# Designing a minibinder for ribosomal RNA large subunit methyltransferase H

The target is bacterial ribosomal RNA large subunit methyltransferase H.

Target sequence: MKTKLLMIGKTRESFIETGYGLYKNRINHYLPFEDQTISGLKKNKSLSPSEIKTLEGELILKSLKNQDTVILLDEKGKSYNSTEFAGFIQNKMNLGTRQLIFVIGGAYGFSPNVYQRADHQLSLSKMTFSHQIIRLIFMEQFYRAMTILRSEPYHNR

Starting binder sequence: NNDDDDDDDEEEEREEARRELRHMRMFLRYLVAQVNDPEQGLSAALRRELRQRIVQQARAIRNHIRDHGLYFGTAEDREDEEIERYYERQLQ

This is the structural model for those sequences.
Amino acid sequence: MKTKLLMIGKTRESFIETGYGLYKNRINHYLPFEDQTISGLKKNKSLSPSEIKTLEGELILKSLKNQDTVILLDEKGKSYNSTEFAGFIQNKMNLGTRQLIFVIGGAYGFSPNVYQRADHQLSLSKMTFSHQIIRLIFMEQFYRAMTILRSEPYHNR
Amino acid sequence: NNDDDDDDDEEEEREEARRELRHMRMFLRYLVAQVNDPEQGLSAALRRELRQRIVQQARAIRNHIRDHGLYFGTAEDREDEEIERYYERQLQ
């Protein structure tokens, strides 16, 4: 199973980029993982939040294939602990999923069309995070889930 | 000629550095909450990795404050230092 993180716009903060790279390297030891950044909208456009969501949504959908299993990272999505998230990933592998794509939206969230396309919606934490810091949190939680799937001894609960 | 654009650019950079500092602290507190959450079921090995990451993050916060000339001595700065010392001791 291939895994991907799809993001809107570049990572802007140095500590996020550094930590992200650390976890990306570790995750690739367990599963094929890649990231993709969709260029954000040009700063010189005068667009409403609704217009921005619609245009970003079109770019997201264009990057997706019909066979992709698509997971939105969304505060209102289903919340998982580490074991549940690992189980979710294992279930997708057992079902023969070819590509699992996690999507982080822009600052205004997802358009209705993106929600309609998505197969699942996950919440990574009860805390509210910016779309920038959620990149690092996702990578840390995904790395954690990979260690669980290897039957790491810490699950001696 | 540049009107006051250079002063605005410096204040924008300082505001970005303060925003980044807030995000760095949120991530530090996130890691602390995760390592102490029994529902996460962390192994001893993974807990040690998270403790190392906590210490590294606290140090990165201190370096960020210094490197951007931000104010040091707040209650939040003391909390960051207390977190660093506590987890350093647990790693020894």

All structures and binding effects described here are computed rather than measured.

## The first helix and the connecting loop

The first design combines p.Met26Phe and p.Gln34Tyr in the binder's first helix with p.Gln40Arg in the loop that follows. Met26 rests against target Phe129, Gln34 hydrogen-bonds to target Arg144, and Gln40 engages target Asn81, Ser82 and Arg144. Predicted affinity declines steeply from the starting binder, which remains the current lead. No reliable complex emerges, but an arginine placed near target Arg144 may be repelled.

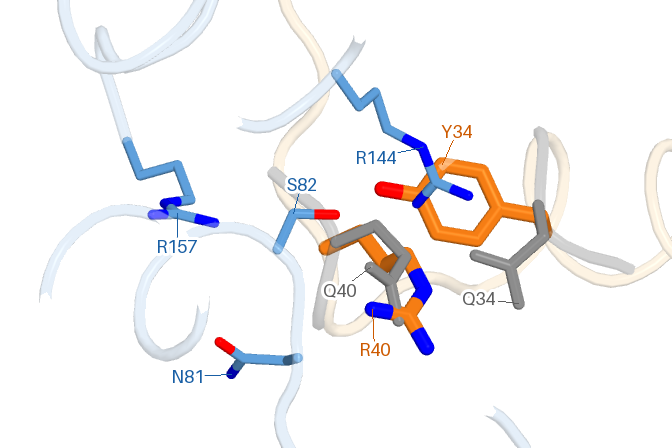
The p.Gln40Arg and p.Gln34Tyr mutations are overlaid on the earlier pose near target Asn81, Ser82 and Arg144, with old side chains gray, new ones orange and target residues blue. Dashes in these pictures mark polar contacts in a single prediction; a bond that most other predictions lack is treated as absent in the text.

The next design carries p.Leu31Trp, p.Ser43Asp and, in the second helix, p.Leu46Phe. Leu31 lies against target Glu140 and Leu46 against target Arg144, while loop residue Ser43 has no lasting contact. Introduced into the current lead, the set produces a large loss in predicted binding. The binder's placement becomes uncertain, perhaps because the aromatic rings need more room than the leucines leave.

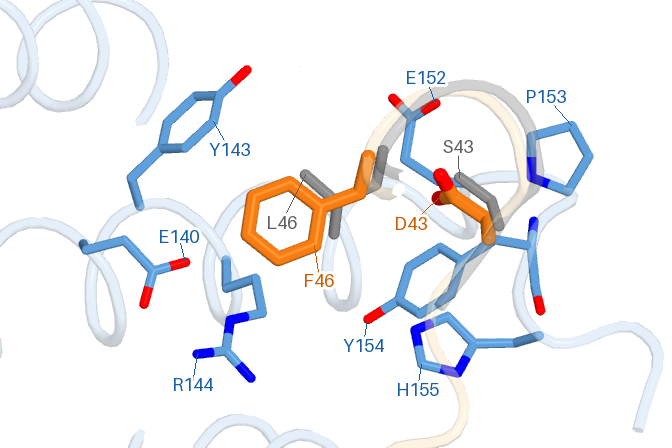
The p.Leu46Phe and p.Ser43Asp mutations are superimposed on the earlier pose near target Glu140, Tyr143, Arg144 and Pro153.

## The second helix near target Tyr23 and Arg144

Mutation p.Asn2Asp alters a residue with no steady target contact, and p.Arg53Asp one that only grazes target Tyr23. Applied together, they yield a tighter predicted binder, which becomes the current lead. Asp53 hydrogen-bonds to Tyr23, while Asp2 stays out of the interface. Position 53 is therefore the likelier cause, and a negative charge should suit a surface bearing target Arg26 and Arg144.

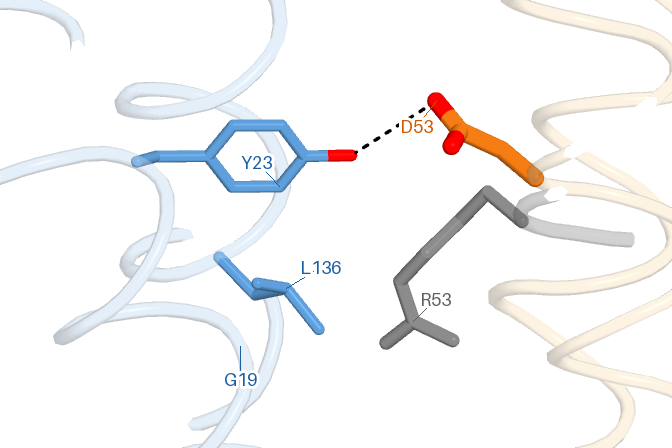
The p.Arg53Asp mutation is shown with target Gly19, Tyr23 and Leu136.

Binder Leu50, which brushes target Glu140 and Arg144, undergoes p.Leu50Phe. The variant is predicted to be less able to bind and is set aside. Phe50 presses against both residues, and binder Asp53 gains a salt bridge to target Arg26. These added contacts do not explain the decline, though a large ring may crowd the charged groups or shield them from water.

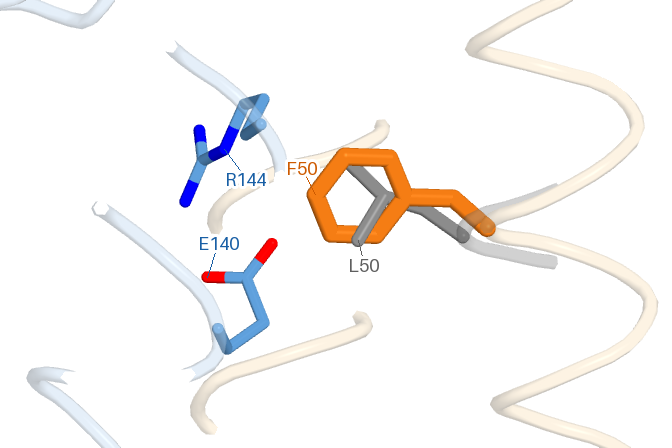
The p.Leu50Phe mutation appears beside target Glu140 and Arg144.

## Around target Glu140 and Phe15

Another design joins p.Leu31Arg, p.Glu39Pro and p.Ala45Ile. Leu31 contacts target Glu140, the backbone of loop residue Glu39 hydrogen-bonds to target Asn81, and Ala45 has no regular partner. Modelled affinity falls far below the current lead. Arg31 forms a salt bridge with Glu140 and a hydrogen bond with target Tyr23, Pro39 meets target Ser82, and Ile45 skims target Pro153. However, the Asn81 bond disappears, as do binder Tyr30's hydrogen bonds to target Glu140 and Arg144. The new salt bridge may cost more than it returns by disturbing the existing network.

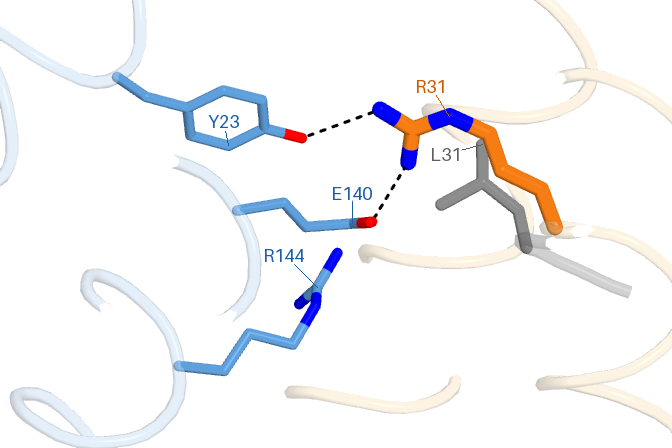
The p.Leu31Arg mutation is drawn with target Tyr23, Glu140 and Arg144.

Mutations p.Met26Phe, p.Tyr30Ile and p.Leu31Gly share one face of the first helix. Met26 and Tyr30 cover target Phe129, and Leu31 meets target Glu140. Tyr30 also touches target Ile137 and hydrogen-bonds to Glu140, Gln141 and Arg144. In the current lead, the trio produces a severe loss in computed binding. No dependable pose is found. Glycine removes packing and tends to destabilize helices, but the mutations' effects cannot be separated.

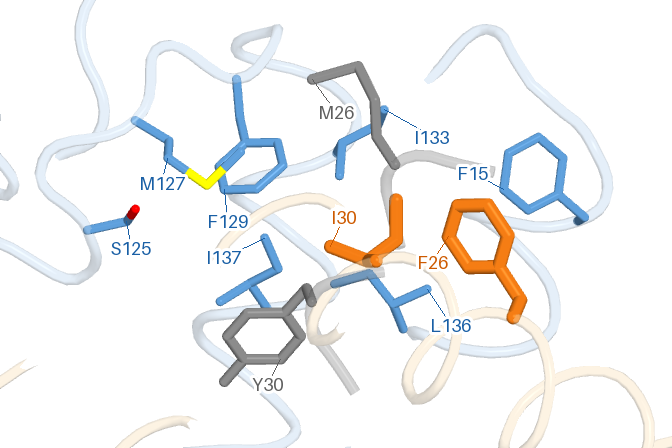
The p.Tyr30Ile and p.Met26Phe mutations are shown near target Phe15, Phe129, Ile133 and Ile137.

The following design has p.Glu20Lys, p.Gln40Asp and p.Ala45Gly. Glu20, in the first helix, lies against target Glu13 and Phe15 and hydrogen-bonds to the Phe15 backbone. Gln40 engages target Asn81, Ser82 and Arg144, while Ala45 has no steady partner. The mutations yield a much looser predicted binder. Lys20 only skims the target, Asp40 exchanges the glutamine's contacts for a backbone hydrogen bond to target Thr83, and Gly45 stays unengaged. Lysine probably fails because it cannot accept a backbone hydrogen bond, and aspartate may be too short to reach Ser82.

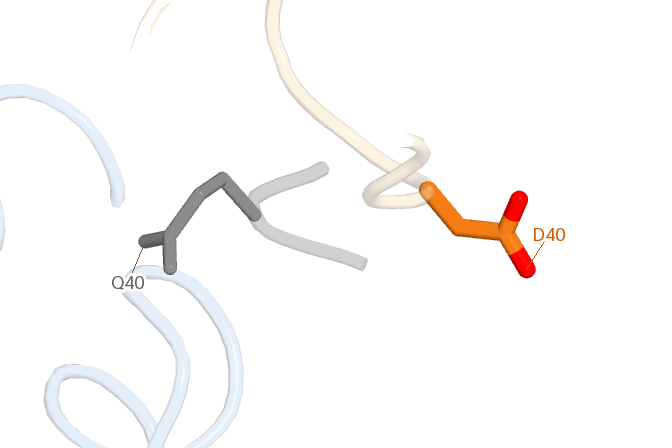
The p.Gln40Asp site is shown with the old binder overlaid on the new pose and no target residue near enough to draw.

Next come p.Glu20Gly, p.Glu39Leu and p.Gly41Asn. Glu20 holds the target's Glu13–Phe15 stretch, the Glu39 backbone bonds to target Asn81, and Gly41 lightly touches target Thr83. This variant is expected to bind less well than the current lead. Gly20 and Leu39 keep only faint contacts, and Asn41 adds nothing to glycine's. The lost hydrogen bonds plausibly account for the decline.

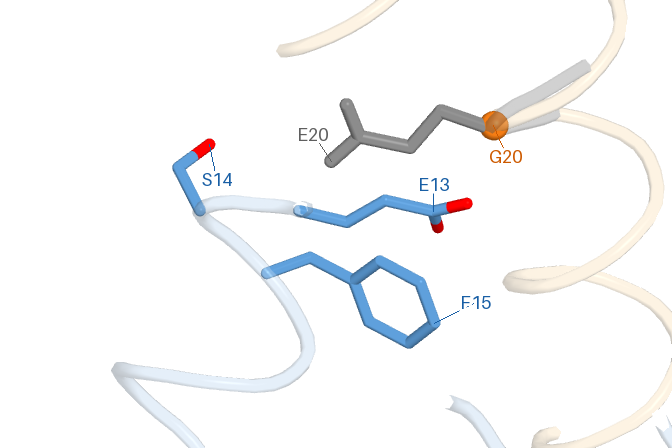
The p.Glu20Gly mutation is shown beside target Glu13, Ser14 and Phe15.

In the design with p.Met24Trp and p.Leu42Thr, the original methionine rests on target Phe15, and the loop leucine grazes target Ser82 and Arg144. Predicted affinity declines from the current lead. Trp24 still meets Phe15, and Thr42 hydrogen-bonds to Arg144, but binder Glu20 loses its hold on Phe15 and binder Tyr30 its bond to Arg144. The bulky indole may displace Glu20, while threonine may merely replace an existing Arg144 partner.

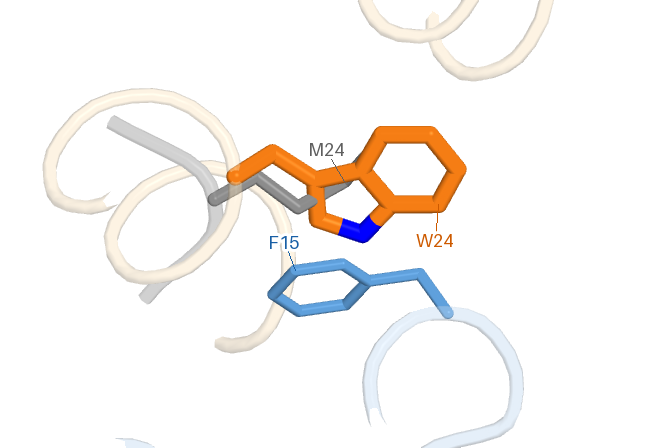
The p.Met24Trp mutation is drawn against target Phe15.

## The target's Ile137–Arg144 face and its neighbours

Mutations p.Tyr30Ile, p.Gln34Lys and p.Gln40Glu alter residues that all hydrogen-bond to target Arg144. Tyr30 also bonds to target Glu140 and Gln141 and covers Phe129 and Ile137, while Gln40 holds target Asn81 and Ser82. Introduced together, they produce a gain in predicted binding, and this design becomes the current lead.

Ile30 keeps the nonpolar contacts, and Lys34 forms a salt bridge with target Glu140. Glu40 retains Asn81 and Ser82 and adds backbone hydrogen bonding with target Thr83. Binder Phe27 now reaches target Tyr23 and Glu140, and binder Leu42 meets target Ile148. Complementary charges and closer packing seem to outweigh the lost bonds, although no mutation can take sole credit. The earlier loss involving p.Tyr30Ile evidently depended on its context.

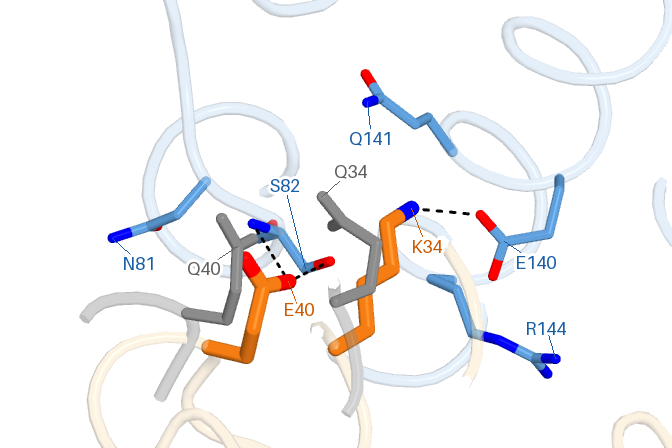
The p.Gln40Glu and p.Gln34Lys mutations are shown with target Asn81, Ser82, Glu140, Gln141 and Arg144.

Mutation p.Phe27Tyr adds a hydroxyl to a first-helix ring nestled among target Tyr23, Leu136, Ile137 and Glu140. It yields a looser modelled binder than the current lead. Tyr27 hydrogen-bonds to Tyr23 and keeps Leu136 and Ile137, but loses Glu140. The new bond probably does not repay the cost of burying a polar group in a largely nonpolar site.

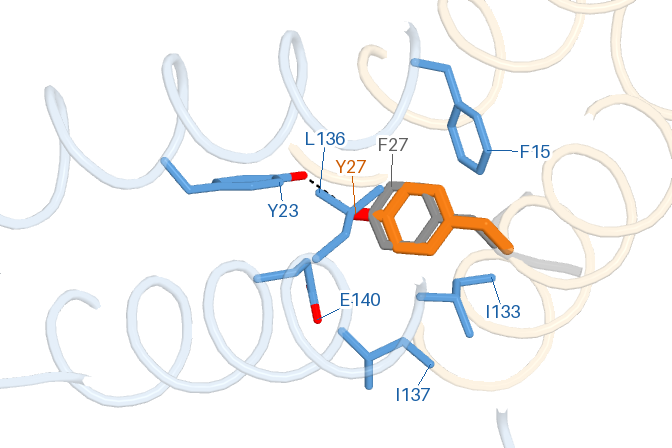
The p.Phe27Tyr mutation is shown among target Phe15, Tyr23, Leu136, Ile137 and Glu140.

A further design combines p.Met24Leu, p.Phe27Ile and p.Leu46Tyr. Met24 contacts target Phe15, Phe27 fills the site just described, and Leu46 now lies against target Thr147 and Ile148. The variant is predicted to be far less able to bind and is dropped. Its docking is too uncertain to assign contacts. Isoleucine may underfill the ring's site, and tyrosine may be too large at position 46.

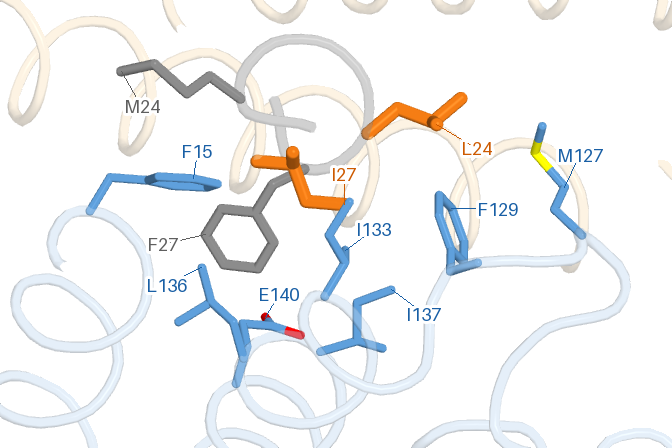
The p.Phe27Ile and p.Met24Leu mutations appear near target Phe15, Leu136, Ile137 and Glu140.

Mutations p.Ile30Gly and p.Glu39Arg replace the residue covering target Phe129 and Ile137 and the one whose backbone bonds to target Asn81. Computed affinity drops below the current lead. Arg39 preserves the backbone bond, whereas Gly30 has no lasting contact, so lost nonpolar packing at position 30 is the likelier cause.

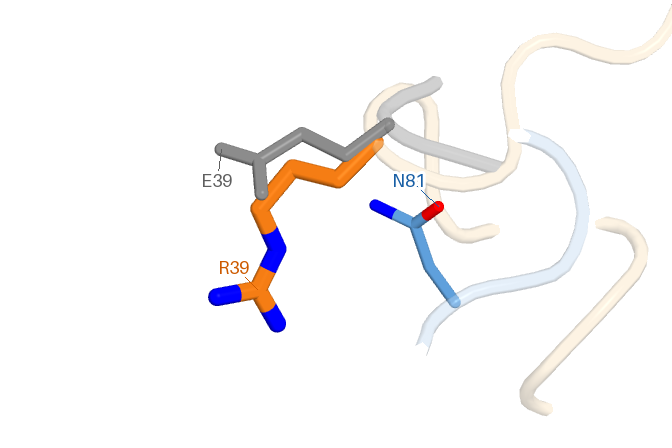
The p.Glu39Arg mutation is shown next to target Asn81.

The next set is p.Met24Ile, p.Lys34Asn and p.Asp53Phe. Met24 touches target Phe15, and Lys34 pairs with target Glu140. Asp53 hydrogen-bonds to target Tyr23 and forms salt bridges with Arg26 and Arg144. Introduced into the current lead, the set produces a large loss in expected binding. No trustworthy arrangement is obtained, but removing complementary charges from both helices is a plausible explanation.

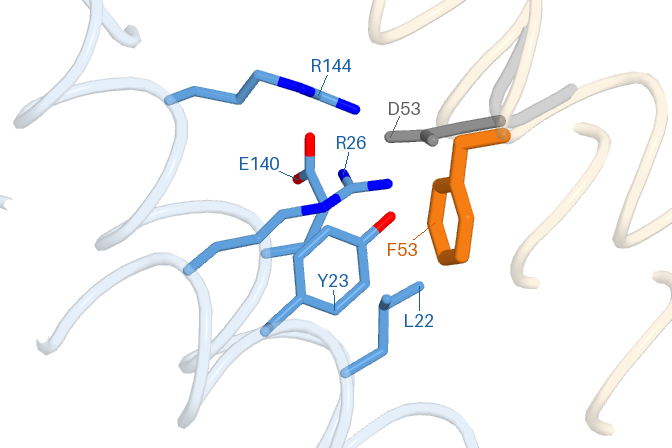
The p.Asp53Phe mutation is overlaid on the earlier pose near target Tyr23, Arg26, Glu140 and Arg144.

Mutations p.Lys34Tyr and p.Leu50Phe put rings in place of the lysine paired with target Glu140 and the leucine lying against target Arg144. They yield a far looser predicted binder than the current lead. The pose is again unresolved. Phe50 was unfavorable alone in an earlier lead, and giving up the lysine's salt bridge probably compounds the loss.

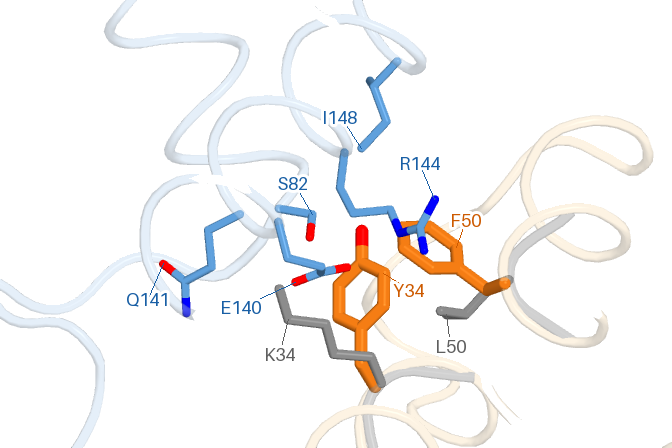
The p.Lys34Tyr and p.Leu50Phe mutations are superimposed on the earlier pose near target Glu140, Gln141, Arg144 and Ile148.

## The rim near target Thr147, Tyr143 and Asn81

Binder Leu46, which contacts target Thr147 and Ile148, undergoes p.Leu46Gln. The variant is predicted to be about as able to bind as the current lead and is not carried forward. Gln46 stays against Thr147 and hydrogen-bonds to its backbone, but leaves Ile148. The polar gain seems to balance the nonpolar loss.

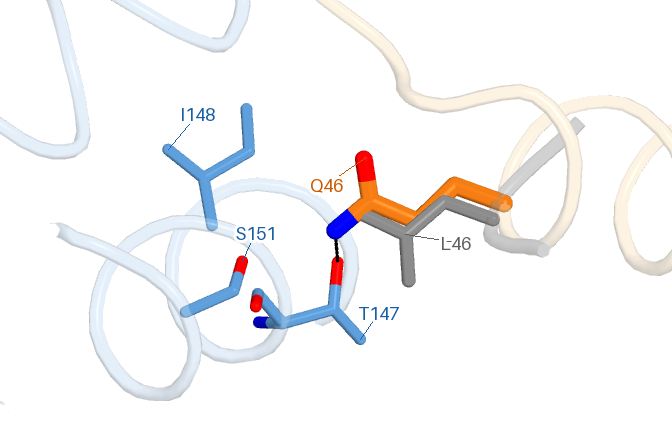
The p.Leu46Gln mutation is drawn with target Thr147, Ile148 and Ser151.

Mutation p.Glu49Asp shortens a second-helix residue that leans on and hydrogen-bonds to target Tyr143 and forms a salt bridge with target Arg144. Predicted affinity improves, making this design the current lead. Asp49 keeps both polar interactions while giving up the packing against Tyr143. The contacts alone do not explain the gain, though a shorter side chain may lose less freedom on binding.

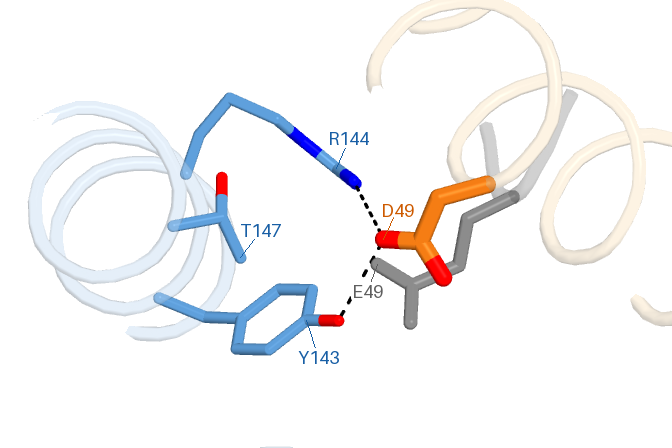
The p.Glu49Asp mutation is shown with target Tyr143, Arg144 and Thr147.

Mutation p.Glu39Ala trims the loop residue whose backbone bonds to target Asn81. Introduced into the current lead, it produces essentially no net change in predicted binding and is not retained. Ala39 makes the same bond, suggesting that the glutamate side chain contributes little.

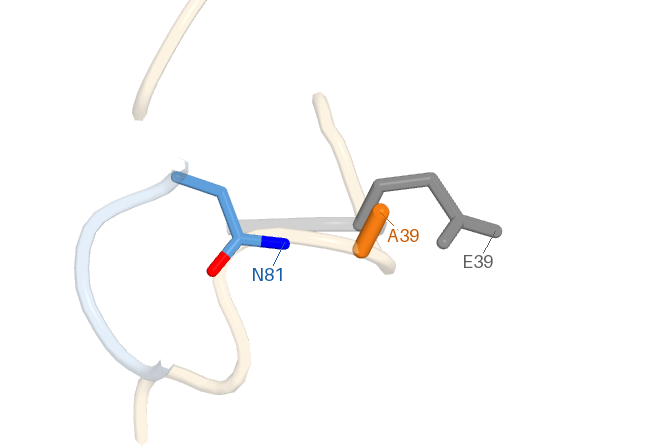
The p.Glu39Ala mutation is shown beside target Asn81.

## The whole interface

The best design overall carries p.Asn2Asp, p.Tyr30Ile, p.Gln34Lys, p.Gln40Glu, p.Glu49Asp and p.Arg53Asp. It has a confidently modelled interface and is predicted to bind far better than the starting binder.

Final binder sequence: NDDDDDDDDEEEEREEARRELRHMRMFLRILVAKVNDPEEGLSAALRRDLRQDIVQQARAIRNHIRDHGLYFGTAEDREDEEIERYYERQLQ

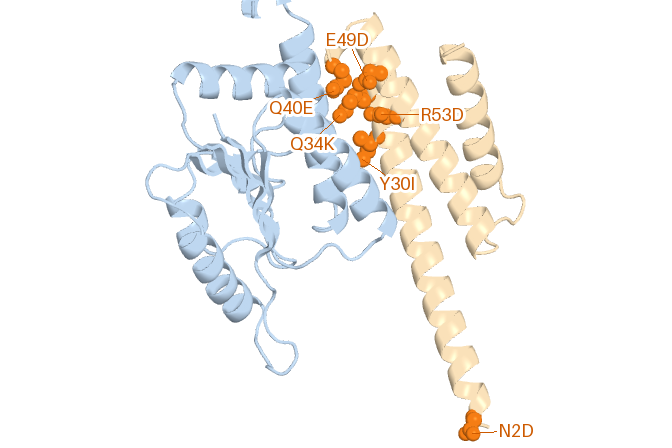
The whole final complex has the target in pale blue, the binder in pale orange and side chains that differ from the start as orange spheres.

The predictions favor a nonpolar face on the binder's first helix. Phe27 sits at its centre, against target Phe15, Tyr23, Leu136, Ile137 and Glu140. Met24, Met26, Ile30 and Leu31 surround it, covering target Phe15, Phe129, Ile137 and Glu140. Binder Glu20 and His23 secure the target's Glu13–Phe15 stretch.

Beside this face, the predictions favor matched charges: lysine at binder position 34 for target Glu140, and aspartates at 49 and 53 for target Arg144, Arg26, Tyr143 and Tyr23. In the binder's loop, glutamate at 40 suits target Asn81, Ser82 and Thr83, while position 39 seems to act through its backbone and accepts alanine. Binder leucines at 42, 46 and 50 cover target Arg144, Thr147 and Ile148, with glutamine an equivalent choice at 46.

The clearest things to avoid, each predicted to weaken binding on its own, are tyrosine at binder position 27 and phenylalanine at 50. Combined mutations also argue, less directly, against glycine at helical contact positions, added aromatic bulk at 24, 26, 31, 34, 46 or 53, and positive charge at 20, 31 or 40. A new hydrogen bond or salt bridge does not by itself ensure better predicted binding, particularly when neighbouring contacts are lost.